Biochemist: Which surface of the transcriptional regulator MraZ does this 72-residue, three-helix minibinder cover?

The target: MLIGEYQHTLDPKGRVNFPARLRESLGSTFIITKGLDNCLYVYSMEEWKVLEDKIRALPMSKSRNLQRFFFAGAAEAEPDKQGRVLIPAHLREYAGLTKDVTVIGASVRAEIWDSERYQSSCEELTSDSIAESMDELGF

The starting binder: MTETTFKMIYIAVLLFRLARKGDIEGAFRLARRFARFVRTAPMTDEERRDGRYIARMIFASIRRQARKRAAQ

Co-folded model of the target and the binder:
């Protein structure tokens, strides 16, 4: 179960310490790829297969763009002995990762954000909009 | 993963973001509503255990953000 919000820093080599709680759910090898909001998505190998199957089941005209977006830049990651994960340069550039990194568990995936971008992405969210979502979901 | 657990995590992520935005009182109010759902809604024992864990994560996140803002 991928849940939680974690604050870490990127080291000079482009590594970030990845939370042990999330690593337990992700497995010893997992996939990092581009996310839709200029962040990174992180999938276990099992959930990556599910994503692949869903995208490949779409009509080719829709599937091709999603394949280019999610698959072409995807990288396998394996944490080192200290639990650090190397984020390839092209993914760091896409997500704008420089120093402060926020990692969140978001159910079927984790997300890696530049902390300032994450802060900015939160600015339009309101308690009223969340209450409406809770009403719709039966909370 | 069940539909109920998915919905709980979806709401939790929104509450993490609300707290980070600085609406600490709104986040607490909705977190208490979340906790009531976990106590009272029909769900399996496993889902309820997951929901209690998720609720703890929500409150921990809100408290952390409240402390950061108080220190500014």
């Amino acid at each position: 179960m991928l849940i939680g919000e974690y604050q870490h820093t990127l080291d000079p080599k482009g590594r970030v310490n990845f939370p042990a709680r999330l690593r337990e759910s992700l497995g010893s090898t997992f996939i990092i790829t581009k996310g839709l909001d200029n962040c990174l998505y992180v999938y276990s190998m099992e959930e990556w297969k599910v994503l692949e199957d869903k995208i490949r089941a779409l009509p080719m005209s829709k599937s091709r763009n999603l394949q280019r977006f999610f698959f072409a830049g995807a990288a396998e990651a394996e944490p080192d002995k200290q639990g650090r994960v190397l984020i390839p340069a092209h993914l760091r550039e896409y997500a704008g990762l420089t120093k402060d990194v926020t990692v969140i568990g978001a159910s079927v995936r984790a997300e890696i954000w530049d902390s300032e971008r994450y802060q900015s992405s939160c600015e339009e969210l309101t308690s009223d909009s969340i209450a409406e979502s809770m009403d719709e979901l039966g909370f | 993963m069940t539909e109920t657990t998915f919905k709980m995590i979806y709401i939790a992520v929104l509450l993490f973001r609300l707290a980070r935005k600085g609406d600490i009182e709104g986040a607490f109010r909705l977190a208490r509503r979340f906790a009531r759902f976990v106590r009272t809604a029909p769900m399996t024992d496993e889902e309820r255990r997951d929901g209690r864990y998720i609720a703890r994560m929500i409150f921990a996140s809100i408290r952390r953000q409240a402390r950061k803002r108080a220190a500014q």

Structural biologist: It covers the target's N-terminal residues, the strand and loop around A106, and the C-terminal helices and tail, from Y118 to F139. Binder helix 1 spans these regions, with helix 2 by the tail and helix 3 by the N-terminus. All structures and effects on binding here are computed, judged from how a predicted interface scores, and none is measured. Each mutation is compared with the best design so far, the reference.

Biochemist: What does Q65H do in helix 3?

Structural biologist: It is predicted to boost binding, and becomes the reference. The glutamine only grazes target E5, whereas histidine hydrogen-bonds to it, probably because its ring holds a donor well placed for the carboxylate. Binder S61 also gains a hydrogen bond to E5, and binder R20 one to the target's S115 backbone.

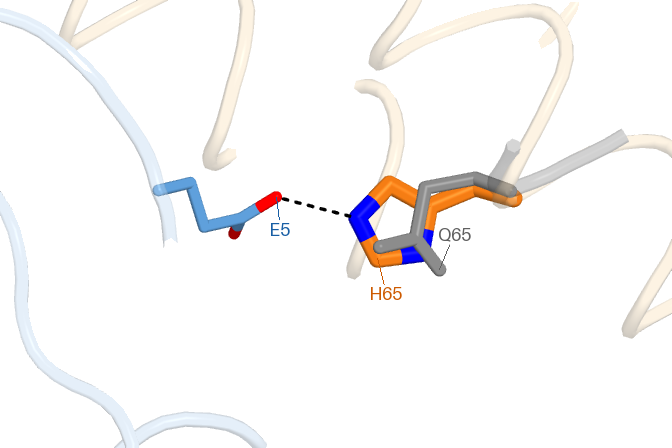
Q65H beside target E5, with the old side chain gray, the new one orange and target residues blue. Each close-up shows one of several predicted models, with close polar atoms joined by dashes; a bond that most other predictions lack is treated as absent in the text.

Biochemist: And R17M, in helix 1?

Structural biologist: That scores below the reference. Methionine keeps arginine's contacts with target Y118, C122 and L125 but cannot form its salt bridge to E111. The site seems to want a polar tip as well as a long stem.

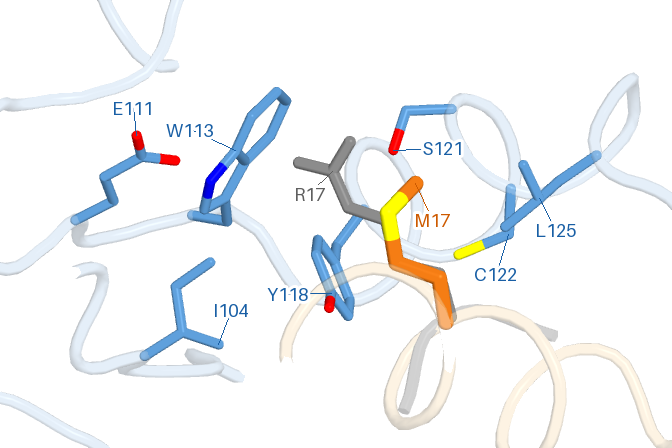
R17M among target E111, Y118, C122 and L125.

Biochemist: How does I54L fare in helix 3?

Structural biologist: It comes out behind in the prediction. Isoleucine rests against target M1, while leucine merely brushes target I3. Binder M1 and F6 also lose target S107, and binder I9 loses I3. Moving the side chain's branch point apparently disturbs the fit around the target's N-terminus.

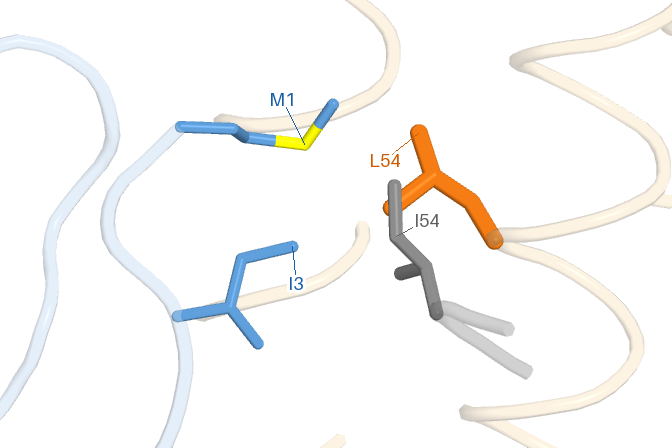
I54L near target M1 and I3.

Biochemist: What about F37Y, in helix 2?

Structural biologist: It scores about level, so the reference stays. Either ring lies against target G138 and F139, and the added hydroxyl finds no partner on the target.

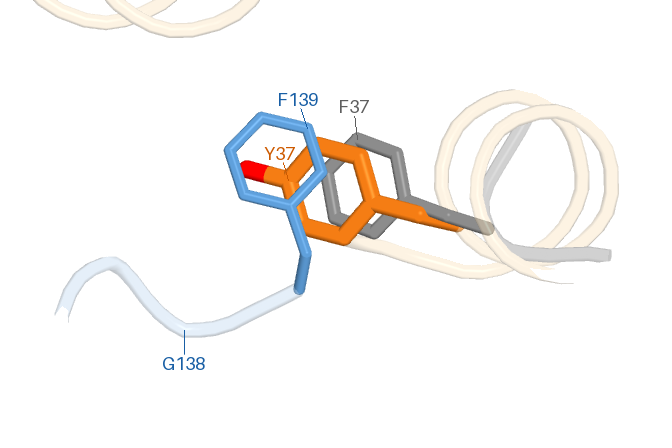
F37Y beside target G138 and F139.

Biochemist: What follows from K21M, at the end of helix 1?

Structural biologist: It is predicted to diminish binding sharply. Lysine hydrogen-bonds to the backbone of target E123 and L125. Methionine touches both, and C122, but has no donor. Carbonyls at the end of a target helix are natural partners for a positive amine, which likely explains the cost.

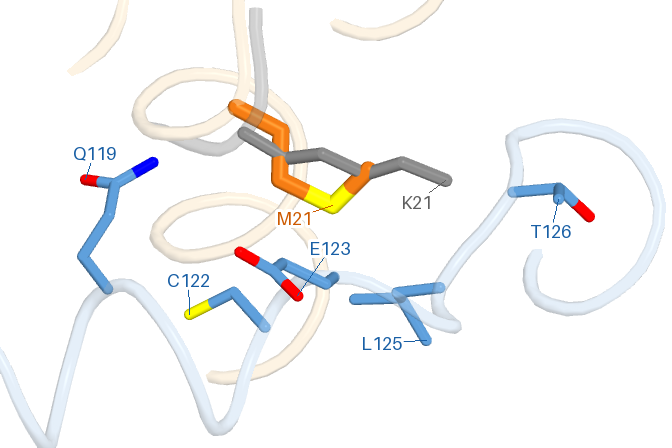
K21M near target C122, E123 and L125.

Biochemist: And a ring in helix 1, with I11F?

Structural biologist: The variant scores below the reference. Phenylalanine keeps isoleucine's contacts with target M134, L137 and F139 and adds S133, but binder Y10 loses L137. The larger side chain may crowd a patch that is already well filled.

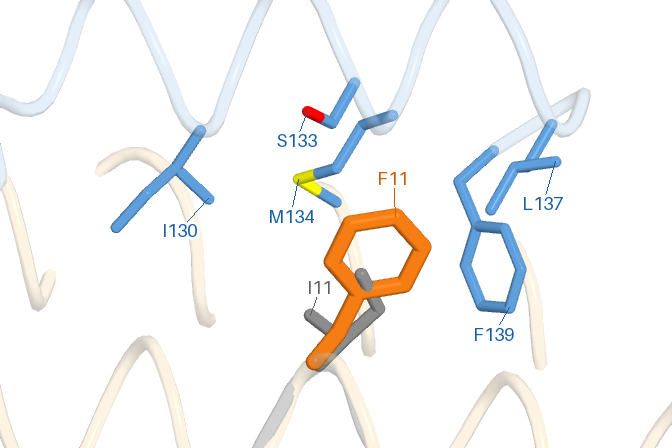
I11F among target S133, M134, L137 and F139.

Biochemist: What happens with F16M, in the same helix?

Structural biologist: It falls far behind in the prediction. The phenylalanine lies over target I3, G4 and E5, where glycine leaves room for a flat ring, and methionine finds no lasting hold. Despite some new contacts elsewhere, binder V13 loses target A106, and binder R20 loses its hydrogen bonds to T102 and S115. Hydrophobicity alone seems insufficient here.

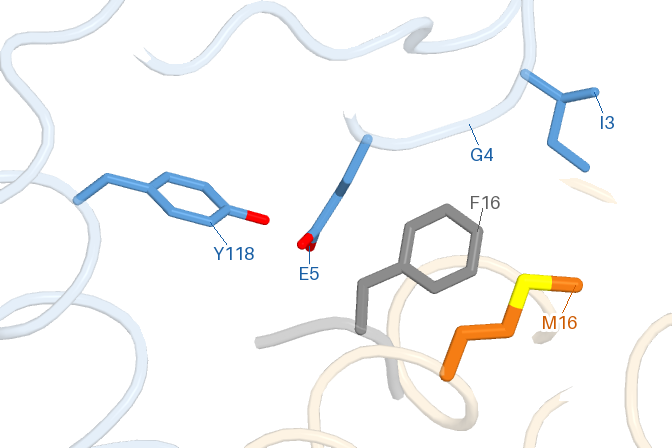
F16M by target I3, G4, E5 and Y118.

Biochemist: How about D23F, in the loop after helix 1?

Structural biologist: Predicted binding is diminished. Aspartate only skims target S127, and phenylalanine does no more than skim L125, T126 and S127. Binder R29 meanwhile loses its hydrogen bond to S127. The ring probably buries too little to make up for that.

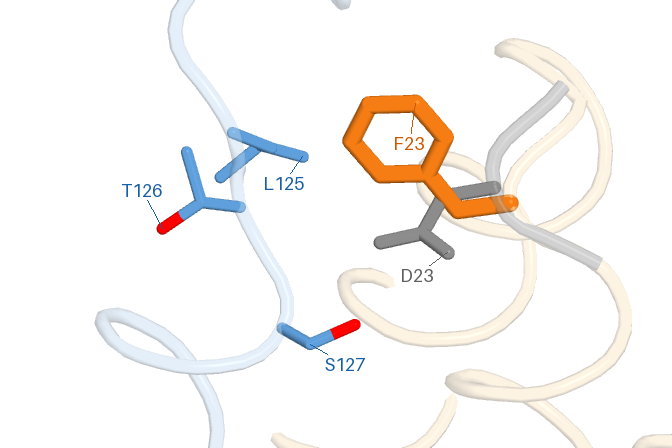
D23F near target L125, T126 and S127.

Biochemist: What does F16Q do?

Structural biologist: It scores far below the reference. Glutamine gives up the ring's seat on target I3, G4 and E5 and only brushes G105 and A106. Binder contacts with target S107 and I3 are lost elsewhere too. As with methionine, a flexible chain seems unable to replace a broad aromatic face.

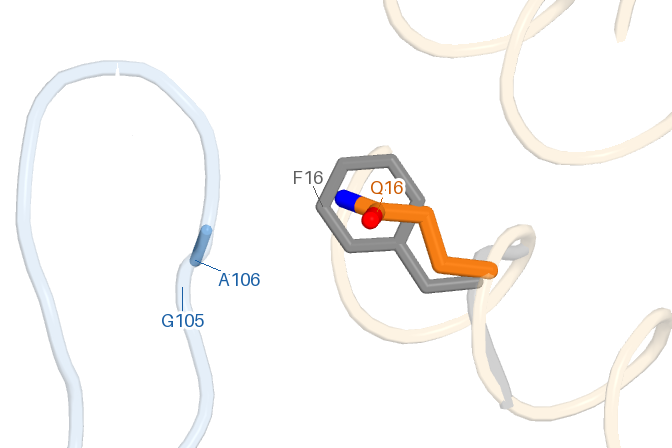
F16Q near target G105 and A106, with the old binder laid onto the new pose.

Biochemist: And R33K, in helix 2?

Structural biologist: The prediction is essentially unchanged, and arginine stays. Lysine likewise leans on target M134, forms a salt bridge with D135 and hydrogen-bonds to the F139 backbone. Either long, positive side chain appears to serve.

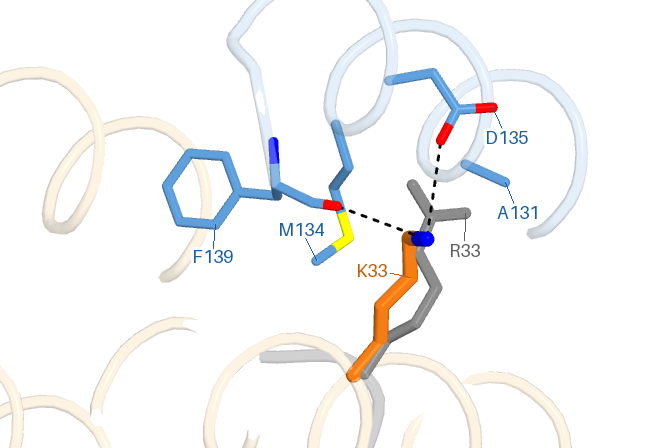
R33K with target M134, D135 and F139.

Biochemist: What about L15K, in helix 1?

Structural biologist: It comes out far behind. Leucine sits against target I130, and with lysine the binder can't be placed reliably, so there are no new contacts to interpret. Forcing a charge into a hydrophobic spot is a plausible cause.

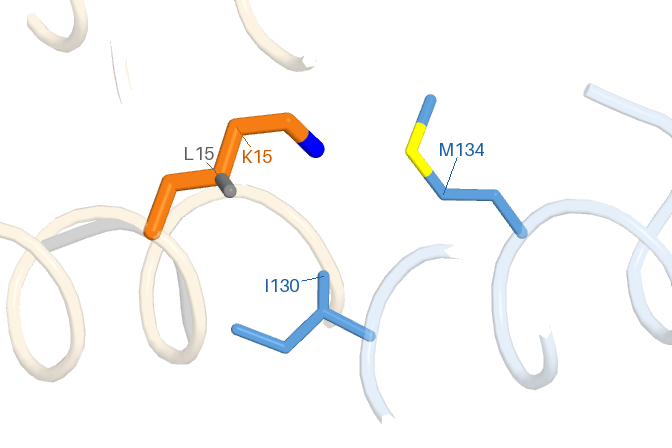
L15K near target I130 and M134.

Biochemist: How does M57H do in helix 3?

Structural biologist: It scores above the reference and takes its place, keeping Q65H. Methionine touches target I3, and histidine extends that to G4, perhaps because a flat ring settles well against glycine. Elsewhere, binder V13 gains target I104, binder H65 nestles against E5, and the M1 residues of both chains meet.

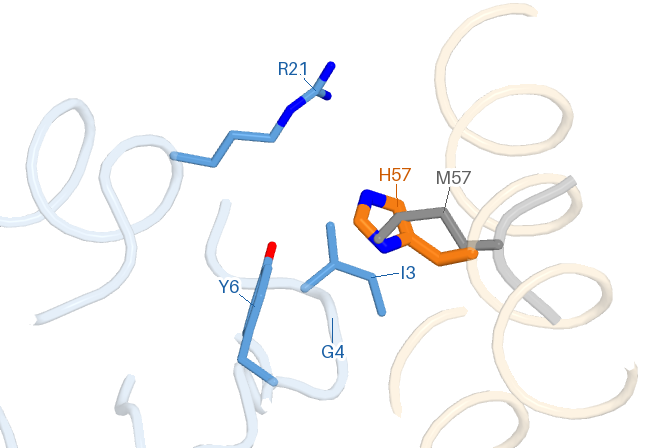
M57H by target I3, G4, Y6 and R21.

Biochemist: What is the effect of F16G?

Structural biologist: A large drop in predicted binding. Glycine has no side chain to cover target I3, G4 and E5, and the binder shifts. Binder R17 gains a salt bridge to target E111, but binder M1 and F6 lose S107. Glycine may also weaken the helix, though the missing ring is what all these substitutions for F16 share.

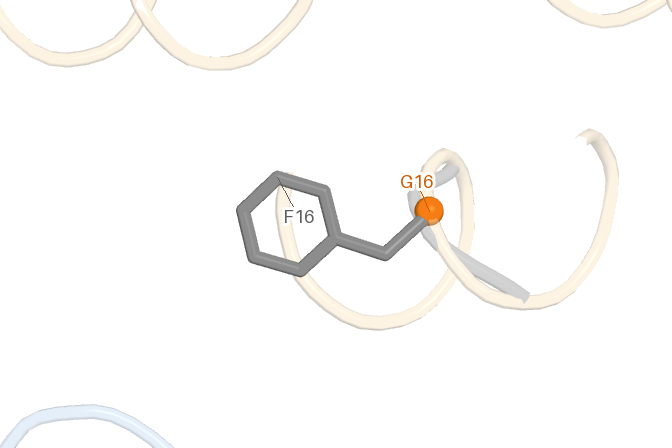
F16G with the old binder laid onto the new pose and no target residue close enough to draw.

Biochemist: And L18D, in helix 1?

Structural biologist: That scores far below the reference. Leucine fits against target T126, S127 and I130, while the aspartate variant yields no trustworthy arrangement of the complex. A short, charged side chain presumably cannot cover I130 and is costly to bury.

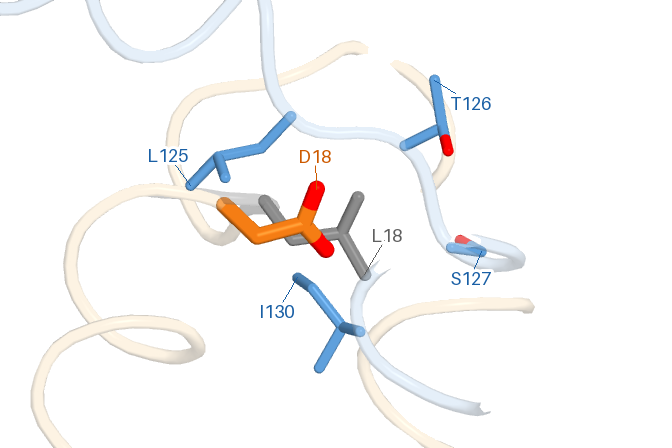
L18D near target L125, T126, S127 and I130.

Biochemist: What about F6Q, early in helix 1?

Structural biologist: It comes out ahead in the prediction and joins both histidines in the reference. Phenylalanine rests on target S107, which glutamine hardly reaches, so the contacts don't explain the gain. A polar side chain may simply suit this edge of the interface.

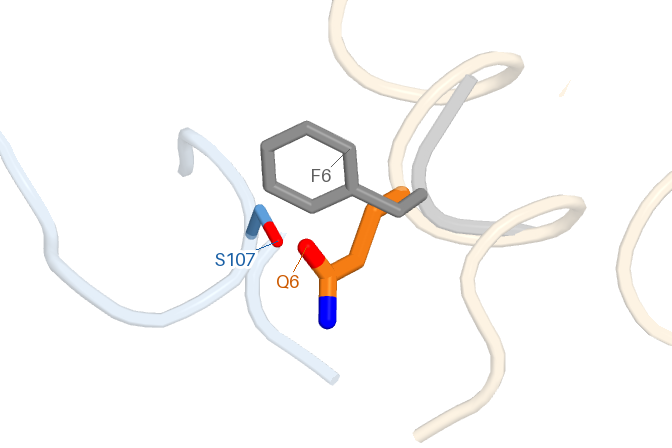
F6Q beside target S107.

Biochemist: How does F37Y fare on this reference?

Structural biologist: Again it scores about the same, and isn't kept. Phenylalanine now touches only target F139, and tyrosine adds G138 to no evident benefit.

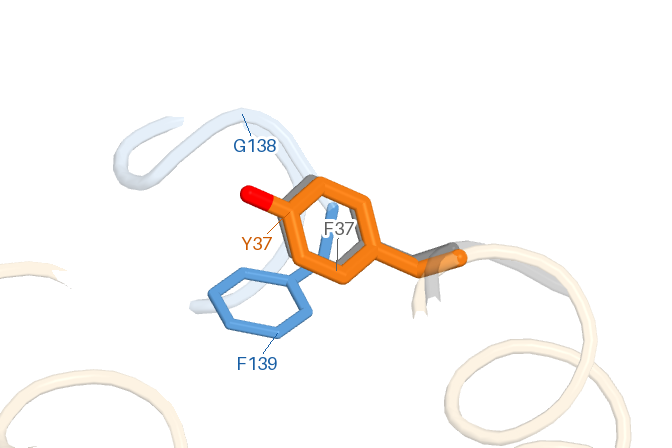
F37Y on the updated reference, beside target G138 and F139.

Biochemist: And I9V, in helix 1?

Structural biologist: Predicted binding hardly moves, so isoleucine remains. Valine reaches the same target residues, M1, I3, A106 and S107, suggesting that the extra carbon is dispensable.

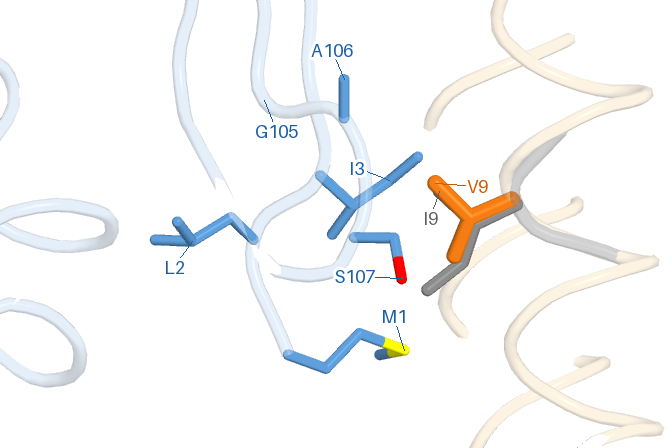
I9V among target M1, I3, A106 and S107.

Biochemist: What does T2S do, in the binder's opening loop?

Structural biologist: It comes out about even and is not carried forward. Neither small polar residue stays in touch with the target, which fits the lack of effect.

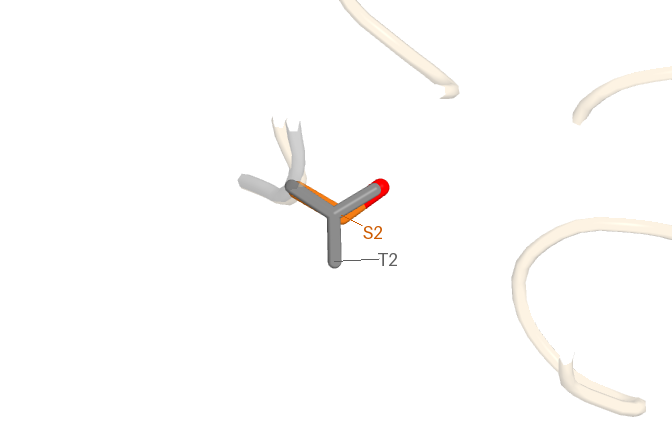
T2S, with no target residue close enough to draw.

Biochemist: What about R17W?

Structural biologist: It is predicted to diminish binding greatly. In this reference, arginine runs along target Y118, C122 and L125 and hydrogen-bonds to the side chain and backbone of S121. Tryptophan keeps C122 and L125, touches E123 and bonds to the Q119 backbone, but abandons Y118 and S121. Binder R20 also loses target C122 and its backbone bond to Q119, and binder V13 loses I104. Like methionine, tryptophan lacks arginine's charged tip, and its bulk probably displaces neighbours too.

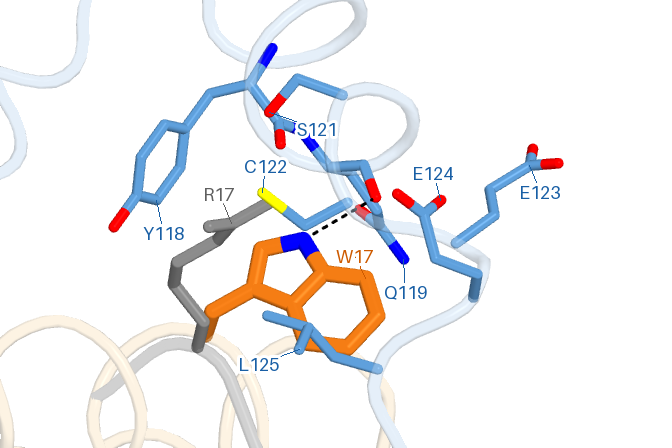
R17W among target Y118, Q119, S121, C122 and L125.

Biochemist: Which design is best after all these rounds?

Structural biologist: The one carrying F6Q/M57H/Q65H. It scores far above the starting binder, and its interface is predicted with confidence.

Its sequence: MTETTQKMIYIAVLLFRLARKGDIEGAFRLARRFARFVRTAPMTDEERRDGRYIARHIFASIRRHARKRAAQ

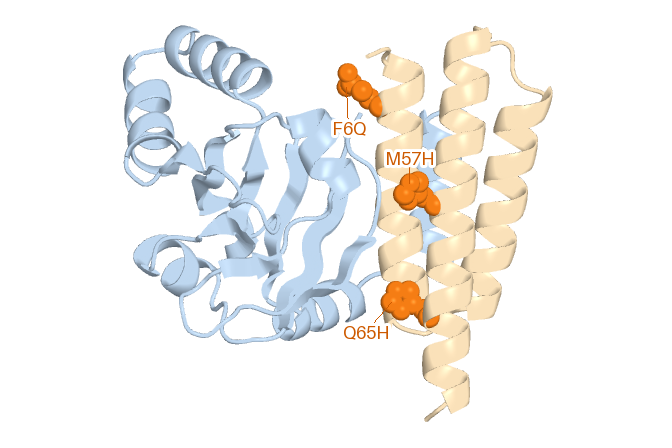
The final complex, with the target pale blue, the binder pale orange and the side chains that differ from the start as orange spheres.

Biochemist: So what does this target want from a binder?

Structural biologist: The predictions favor an interface carried by helix 1. It needs the ring of F16 over target I3 to E5, and nonpolar L15 and L18 against target I130. Long, positive side chains suit the rest of that helix's grip, with R17 along target Y118 and S121, and K21 donating to the backbone at target L125.

In helix 3, the predictions favor histidine at 57 over target I3 and G4, histidine at 65 bonding to target E5, and isoleucine at 54 against target M1. Glutamine is preferred to phenylalanine at binder position 6. There is latitude for valine at 9, lysine at 33, tyrosine at 37 and serine at 2.

Avoid losing the ring at 16, putting charge at 15 or 18, removing it from 17 or 21, or adding phenylalanine at 11 or 23. On this surface, touching more target residues does not by itself improve predicted binding, and shape and well-placed hydrogen bonds appear to matter more.